The target was bacterial holo-[acyl-carrier-protein] synthase.

Target sequence: MIKGIGIDIVRIARMEQAIARWGTPFLTRIFHPEEIAYSQRQARPGQHFSARFAAKEALLKSLQTGIGSGIAWREIVVRTAPNGAPRLDLQGKARCIAEARGVRQIYLSLSHDQDYAIAQVILEGENR

Starting antibody Fv, numbered sequentially along each chain: VH: EVKLVESGGGLVKPGGSLKLSCAASGFTFDDYFMSWVRQTPEKRLEWVVSIDDEDKKNYLDSVKGRFTVSRDNARNILYLQMTSLRSEDTAMYFCARIFVDFARFFQYMDVWGAGTSVTVSS VL: DVLMTQTPLSLPVSLGDQASISCRSSQTVQNVDGDYELDWFLQKPGQSPKLLIYKASERFSGVPDRFSGSGSGTDFTLKISRVEAEDLGVYYCFQSFTKPYTFGGGTKLEIK

This is the structural model for those sequences.
């Protein structure tokens, strides 16, 4: 049973300007250390930061909630599977909320071009 | 209630030193950027410095090398260590909280203290 | 540095009048989303500055709707549709787009 769906799009230049303006404090408030390390290794880090931000927003939209529910941005972690596919790993309050709603599986898809990054999240769970 | 209370101002001779404190309460201090803004006797407002959780600190050029901002997150106190004070440093010094909307990528100074007065005079 | 020029320096009004205060930046304060990093503050006598408007046109929480901000290019305006006694004081514009962040010189709103 689908428990929720979320989509978000991020202008990459907007992310790049935020990083330039606020630097490491911005990155550490939004991204898990693994996400920062991964994105900074890439040829165009802004694209990867933008995709991860979009994934966090899409996840929050799929739960019909936001940061004001006690979820920290860093609790919604984009990881890379051995085959290269991105996946979401929820920690802390984000995980608790998802489990309380009966979410058993989280599907993530990412895409980008020169100007935008997009993420889609689908939540699947048992019928209840 | 969100509150900022400055202290440590006073009269000092040129070349002297002062350390300003700003006690914060009513919010999660660690989550906010902080700044010092001063108002001259002519009522001009000057942004002096802001601090985040890294070593990068952005100072007004005229105070660079003389002023040092720091924060004690365990005690919820922002500091401004001032050395080599000059007559042009005479001002009311305000502590201000910087709200950052990380989702919409903007900021503003939403809470100001009442200020502490610094006079640099022979 | 971005120079912020406010006019007029002093604006005498009668209560109930409309007031208009101008701020001009010496260079762009517009971000990549097209939003202006331009704020307005009011400092009442004996008080610290209080935020009124951010992003050129957004009212801060608790600010009456008689205050409105607008801007185009490098020219920004704060309007007060019906001045009340509590609105008297000095108005400052402020840019936070380019460091060092800078204030305008202030506009004093006072009774005729």
């Amino acid at each position: 049973m689908i428990k929720g769906i979320g989509i978000d799009i991020v202008r990459i230049a907007r992310m790049e300007q935020a990083i330039a303006r606020w630097g490491t404090p911005f990155l550490t408030r939004i991204f898990h250390p693994e996400e920062i390390a991964y994105s900074q290794r890439q040829a165009r880090p802004g694209q990867h930061f933008s995709a991860r931000f979009a994934a966090k927003e899409a996840l929050l939209k799929s739960l019909q909630t936001g940061i004001g529910s006690g979820i920290a941005w860093r609790e919604i972690v984009v990881r890379t599977a051995p085959n290269g596919a991105p996946r979401l790993d929820l920690q802390g309050k984000a995980r608790c909320i998802a489990e309380a709603r009966g979410v058993r599986q989280i599907y993530l898809s990412l895409s980008h071009d020169q100007d935008y990054a997009i993420a889609q999240v689908i939540l699947e769970g048992e019928n209840r | 209630e969100v509150k900022l209370v400055e202290s440590g101002g006073g009269l000092v001779k040129p070349g002297g030193s002062l350390k300003l404190s700003c006690a914060a309460s009513g919010f999660t201090f660690d989550d906010y950027f902080m700044s010092w803004v001063r108002q001259t006797p002519e009522k001009r407002l000057e942004w002096v410095v802001s601090i985040d959780d890294e070593d990068k600190k952005n100072y007004l050029d005229s105070v660079k090398g003389r002023f040092t901002v720091s924060r004690d997150n365990a005690r919820n106190i922002l500091y401004l260590q001032m050395t080599s004070l000059r007559s042009e440093d005479t001002a009311m010094y305000f502590c201000a909280r910087i709200f950052v909307d990380f989702a919409r990528f903007f900021q503003y100074m939403d809470v100001w203290g009442a200020g502490t007065s610094v006079t640099v005079s022979s | 540095d971005v120079l912020m020029t406010q006019t007029p320096l002093s604006l005498p009004v009668s209560l109930g009048d409309q007031a208009s205060i101008s701020c001009r930046s010496s260079q762009t304060v517009q971000n990549v989303d097209g939003d202006y990093e331009l704020d307005w503050f009011l400092q009442k006598p004996g008080q610290s500055p209080k935020l009124l408007i951010y992003k050129a046109s957004e009212r801060f929480s608790g600010v009456p709707d008689r205050f409105s901000g607008s801007g185009s290019g490098t020219d920004f305006t704060l309007k007060i549709s019906r001045v009340e006694a509590e609105d008297l004081g000095v108005y400052y514009c402020f840019q936070s787009f380019t460091k060092p962040y800078t204030f305008g010189g202030g506009t004093k709103l006072e009774i005729k």

All structures and effects on binding were computational predictions, and none was measured.

## Heavy 106 and light 96

With threonine in place of heavy Phe106 and asparagine in place of light Ser96, the first mutant was predicted to bind about as well as the starting design, which remained the working design. Asparagine reproduced the serine's hydrogen bonds with target Arg21. Phe106 had only grazed target Arg21 and Trp22, so its ring probably contributed little directly.

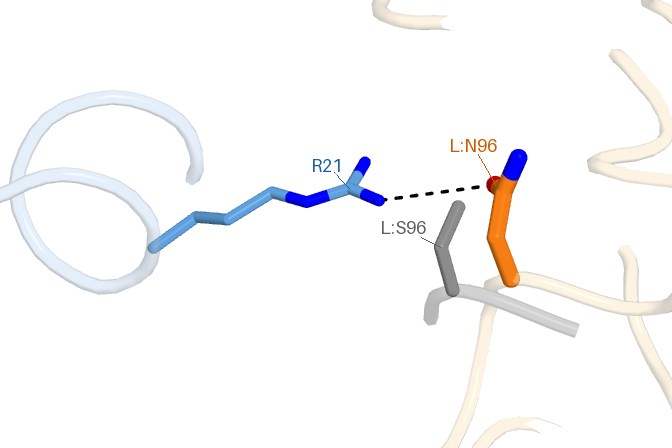
Asparagine in place of light Ser96 beside target Arg21, with the old side chain gray, the new one orange and the target blue. Throughout, dashed lines are the polar contacts of just the one model drawn; the discussion ignores those that don't recur across predictions.

## Heavy 102, light 32 and light 101

Tryptophan in place of heavy Phe102, asparagine in place of light Val32 and phenylalanine in place of light Tyr101 gave a presumably inferior binder. Tryptophan extended the packing on target Phe26, Arg29 and Ile30 to Trp22 and Pro25. However, asparagine traded valine's packing on target Ala13, Arg14 and Gln17 for backbone hydrogen bonds, and light Asp33 lost its salt bridge to target Arg11. These light-chain losses may have outweighed the gain.

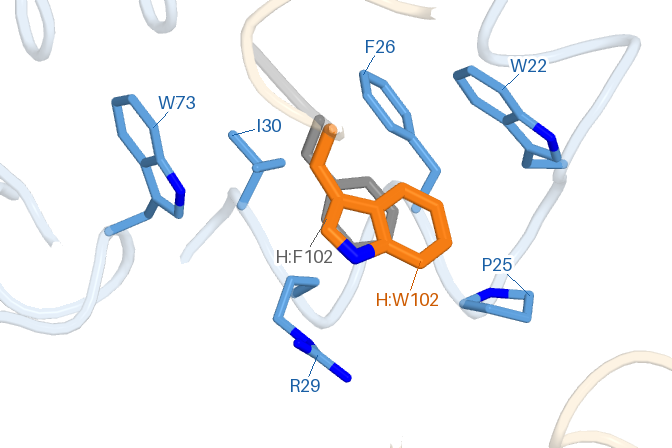
Tryptophan in place of heavy Phe102, with target Trp22, Pro25, Phe26, Arg29, Ile30 and Trp73.

## Heavy 105 and 107

Modelling aspartate in place of heavy Phe105 and tyrosine in place of heavy Gln107 suggested far poorer binding, and no reliable complex emerged. Phe105 had lain against target Arg14, Ala18, Trp22, Phe26 and Phe53, a largely nonpolar pocket where a carboxylate would be costly to bury. Gln107 had hydrogen-bonded to target Trp22, so either mutation could have been responsible.

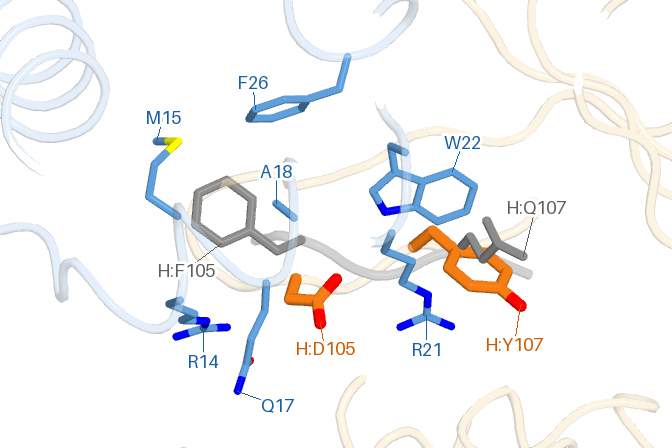
Aspartate in place of heavy Phe105 and tyrosine in place of heavy Gln107, near target Arg14, Ala18, Arg21, Trp22 and Phe26.

## Heavy 53 and 105

Glutamine in place of heavy Asp53, with tryptophan in place of heavy Phe105, was a probable improvement and became the working design. Glutamine rested on target Pro25 as aspartate had. Tryptophan kept the pocket contacts and also reached target Val10 and Met15, while heavy Arg104 gained a backbone hydrogen bond to target Arg14. Fuller occupation of the pocket was the likelier explanation, although the mutations were not separated.

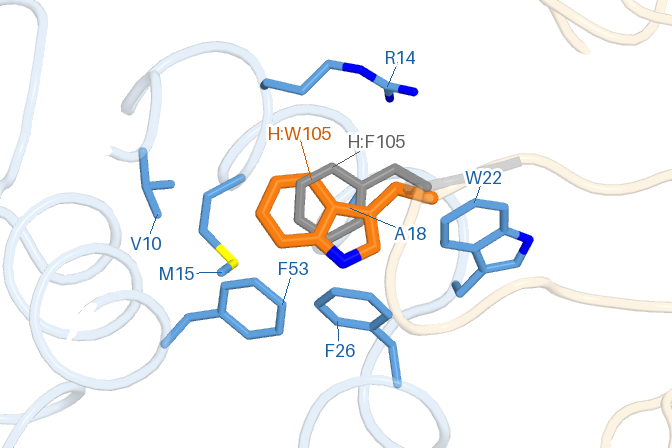
Tryptophan in place of heavy Phe105, among target Val10, Arg14, Met15, Ala18, Trp22, Phe26 and Phe53.

## Heavy 104 and light 101

With alanine in place of heavy Arg104 and phenylalanine in place of light Tyr101, predicted affinity fell. Alanine kept the backbone hydrogen bond to target Arg14, and light 101 still only brushed target Arg21. The losses lay nearby, as heavy Ala103 left target Trp73 and light Asn31 left target Arg14, perhaps reflecting a shift of the loops.

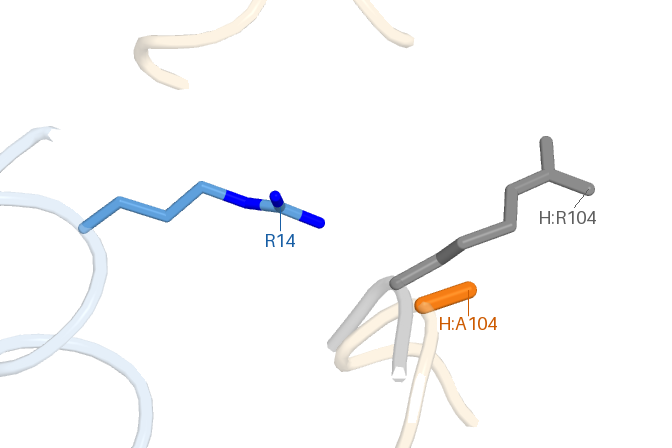
Alanine in place of heavy Arg104, beside target Arg14.

## Heavy 52, 102 and 106

Lysine in place of heavy Asp52, with leucine in place of both heavy Phe102 and Phe106, was predicted to bind far worse. The mutant could not be placed with confidence. Only Phe102 had packed substantially, on target Phe26, Arg29 and Ile30, but the lysine also reversed a charge near an arginine-rich surface, leaving the cause unresolved.

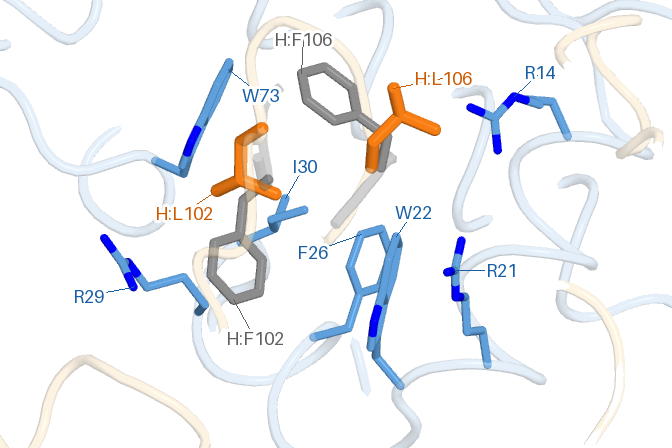
Leucine in place of heavy Phe102 and Phe106, overlaid on the earlier pose near target Arg21, Trp22, Phe26, Arg29 and Ile30.

## Heavy 54 and light 33

Tyrosine in place of heavy Glu54 and tryptophan in place of light Asp33 presumably made a far inferior binder, with no dependable pose. Glu54 had made no consistent contact, whereas Asp33, in CDR-L1, had formed salt bridges with target Arg11 and Arg14. Replacing that carboxylate with a bulky neutral ring was the more plausible cause.

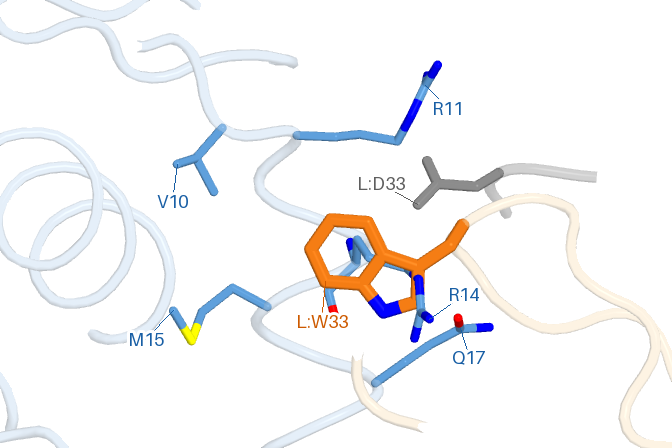
Tryptophan in place of light Asp33, overlaid on the earlier pose near target Arg11 and Arg14.

## Heavy 107

Modelling phenylalanine in place of heavy Gln107 suggested much poorer binding and yielded no trustworthy complex. Glutamine had packed on target Arg21 and Trp22 and hydrogen-bonded to the latter. Together with the earlier tyrosine mutant, this single mutation implied that the site suited a slender polar side chain better than a ring.

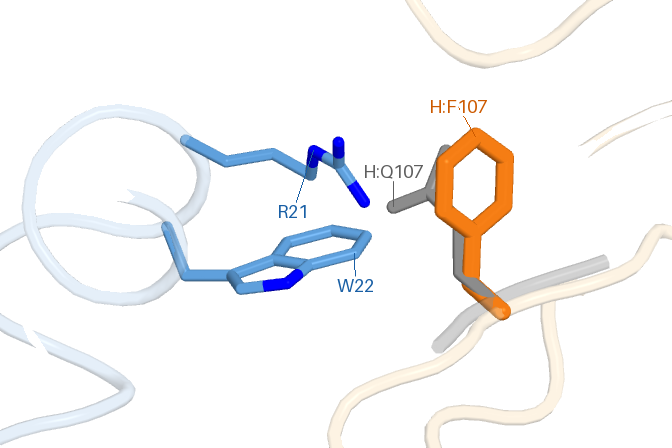
Phenylalanine in place of heavy Gln107, beside target Arg21 and Trp22.

## Heavy 102

Methionine in place of heavy Phe102 was a probable severe impairment, leaving the binding mode uncertain. Hydrophobicity alone was apparently insufficient against target Phe26, Arg29 and Ile30. A flexible chain may have supported this part of CDR-H3 poorly, though no reliable contacts were available to show it.

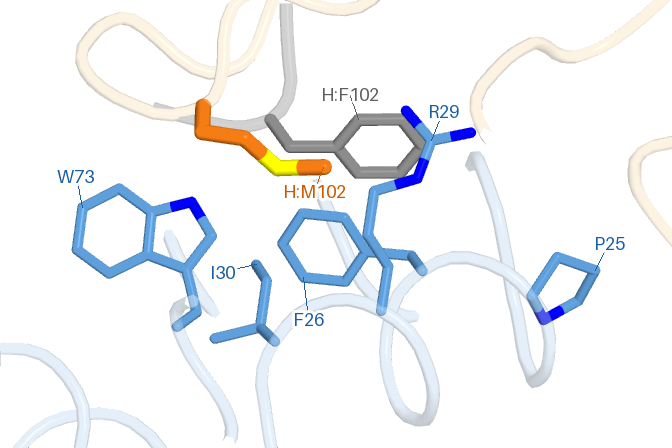
Methionine in place of heavy Phe102, near target Phe26, Arg29 and Ile30.

## Heavy 53, 102 and 103

With serine in place of heavy Gln53, tyrosine in place of heavy Phe102 and arginine in place of heavy Ala103, predicted affinity rose, and the mutant became the working design. Serine and tyrosine preserved their predecessors' contacts. Arginine kept alanine's packing on target Trp73 and was long enough to form a salt bridge with target Glu57, a plausible source of the gain, though not tested alone.

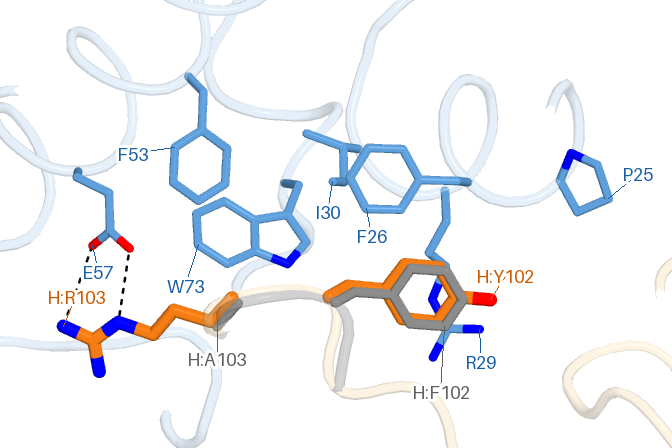
Tyrosine in place of heavy Phe102 and arginine in place of heavy Ala103, near target Phe26, Arg29, Ile30, Glu57 and Trp73.

## Heavy 102 revisited

Threonine in place of heavy Tyr102 was predicted to bind better and was carried forward. It gave up packing on target Phe26, retained Arg29 and Ile30, and hydrogen-bonded to Trp73, while heavy Asp31 lost a salt bridge to target Arg29. A ring was therefore dispensable here. The compact, branched side chain and its hydroxyl may have provided a fit that methionine could not.

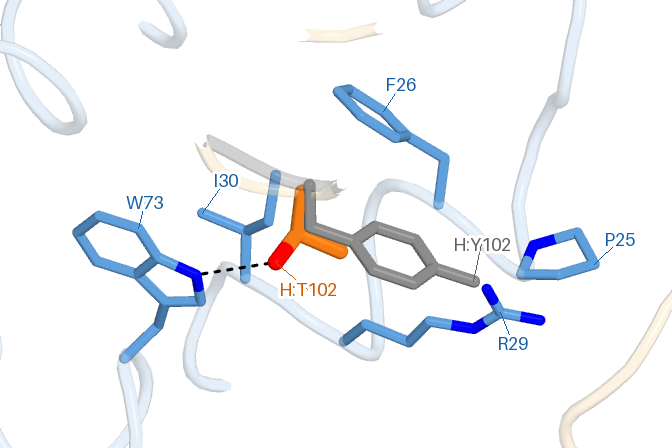
Threonine in place of heavy Tyr102, with target Phe26, Arg29, Ile30 and Trp73.

## Heavy 31 and light 37

Tyrosine in place of heavy Asp31 and aspartate in place of light Glu37 gave a presumably superior binder, which became the working design. Tyrosine kept the backbone hydrogen bond to target Arg29 and added packing against it, as aromatic rings often do with arginine. The shorter acid at light 37 preserved the salt bridge to target Arg21. The new packing may explain the gain, but the shares were not separable.

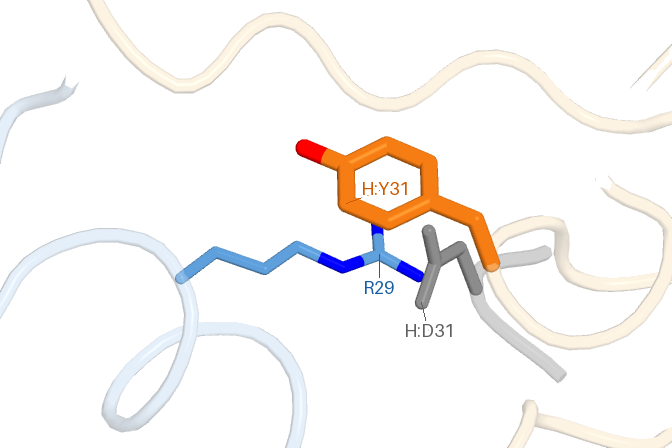
Tyrosine in place of heavy Asp31, beside target Arg29.

## Heavy 31, 33 and 103

Modelling leucine in place of heavy Tyr31, tyrosine in place of heavy Phe33 and leucine in place of heavy Arg103 suggested far poorer binding, without a credible pose. The mutations removed the ring beside target Arg29, added a hydroxyl near target Trp22 and Pro25, and eliminated the charge paired with target Glu57. Any of these could have contributed.

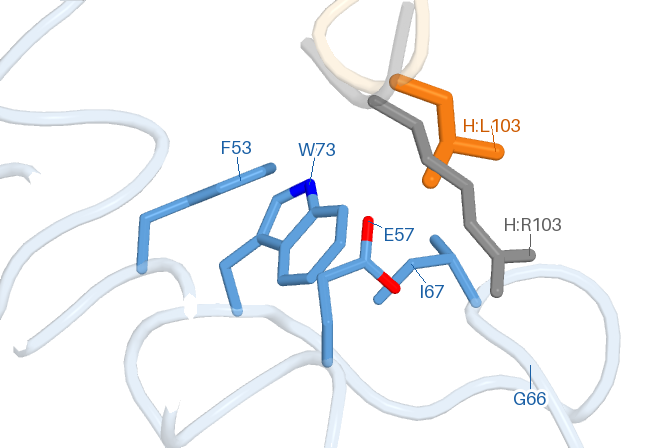
Leucine in place of heavy Arg103, near target Phe53, Glu57 and Trp73.

## Heavy 104, 105 and 106

Leucine in place of heavy Arg104, methionine in place of heavy Trp105 and isoleucine in place of heavy Phe106 amounted to a probable impairment. Leucine kept the backbone hydrogen bond to target Arg14, and position 106 remained peripheral. Methionine occupied the pocket but no longer reached target Val10. Looser filling may have been responsible, although both mutants lacking Arg104 had fared worse.

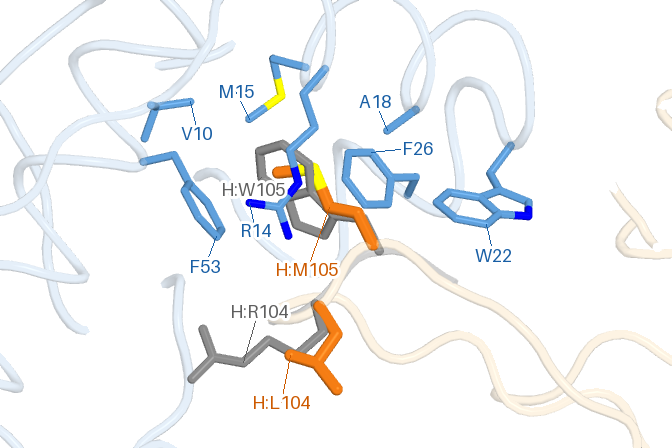
Methionine in place of heavy Trp105 and leucine in place of heavy Arg104, with target Val10, Arg14, Met15, Trp22, Phe26 and Phe53.

## Heavy 33 and 106

With tryptophan in place of heavy Phe33 and threonine in place of heavy Phe106, predicted affinity fell. Tryptophan packed on target Trp22 and Pro25 as before, and threonine still only grazed Trp22. Heavy Ser53 gained a hydrogen bond to target Arg29, while light Val32 lost its packing on target Gln17. These small changes did not clearly explain the decline.

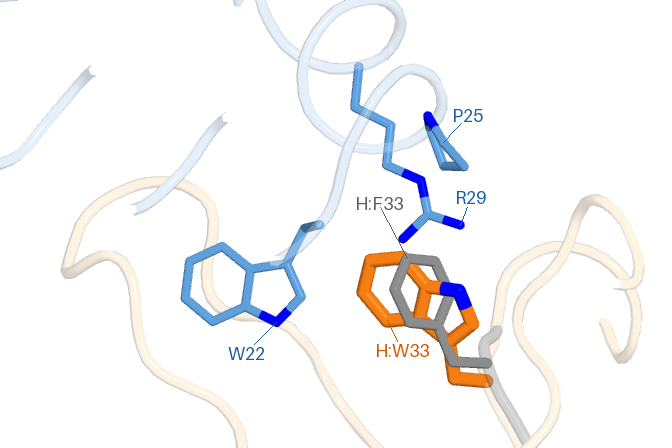
Tryptophan in place of heavy Phe33, with target Trp22, Pro25 and Arg29.

## The resulting design

The best design carried heavy Tyr31, Ser53, Thr102, Arg103 and Trp105 and light Asp37. It had a confidently modelled interface and was predicted to bind far better than the starting design.

Final sequence: VH: EVKLVESGGGLVKPGGSLKLSCAASGFTFDYYFMSWVRQTPEKRLEWVVSIDSEDKKNYLDSVKGRFTVSRDNARNILYLQMTSLRSEDTAMYFCARIFVDTRRWFQYMDVWGAGTSVTVSS VL: DVLMTQTPLSLPVSLGDQASISCRSSQTVQNVDGDYDLDWFLQKPGQSPKLLIYKASERFSGVPDRFSGSGSGTDFTLKISRVEAEDLGVYYCFQSFTKPYTFGGGTKLEIK

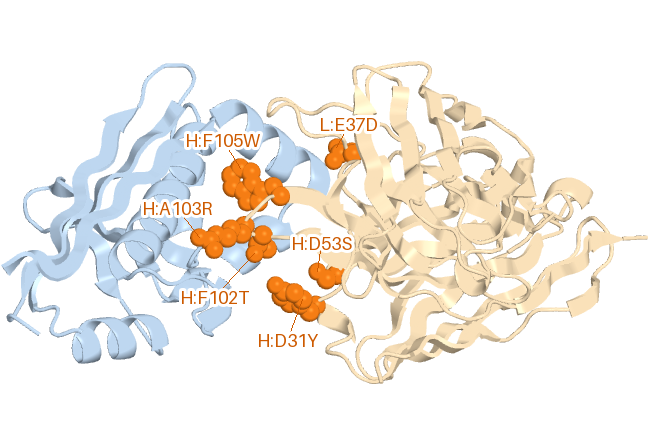
The whole final complex, with the target pale blue, the binder pale orange and the side chains that differ from the start as orange spheres.

The predictions favored a CDR-H3 with a large aromatic at heavy 105, filling the target pocket around Met15, Trp22 and Phe26. Beside it, they favored glutamine at heavy 107 against target Trp22, threonine at heavy 102 near target Trp73, and arginine at heavy 103 opposite target Glu57. The target's arginines were met by acids at light 33 and 37, serine or asparagine at light 96, and tyrosine at heavy 31, while heavy Phe33 covered target Trp22 and Pro25.

The clearest changes to avoid were a ring at heavy 107 and methionine at heavy 102. Less certainly, because these mutations came in combination, the predictions disfavored a charge or methionine at heavy 105, a larger ring at heavy 33, and the loss of light Asp33, heavy Arg103 or heavy Arg104.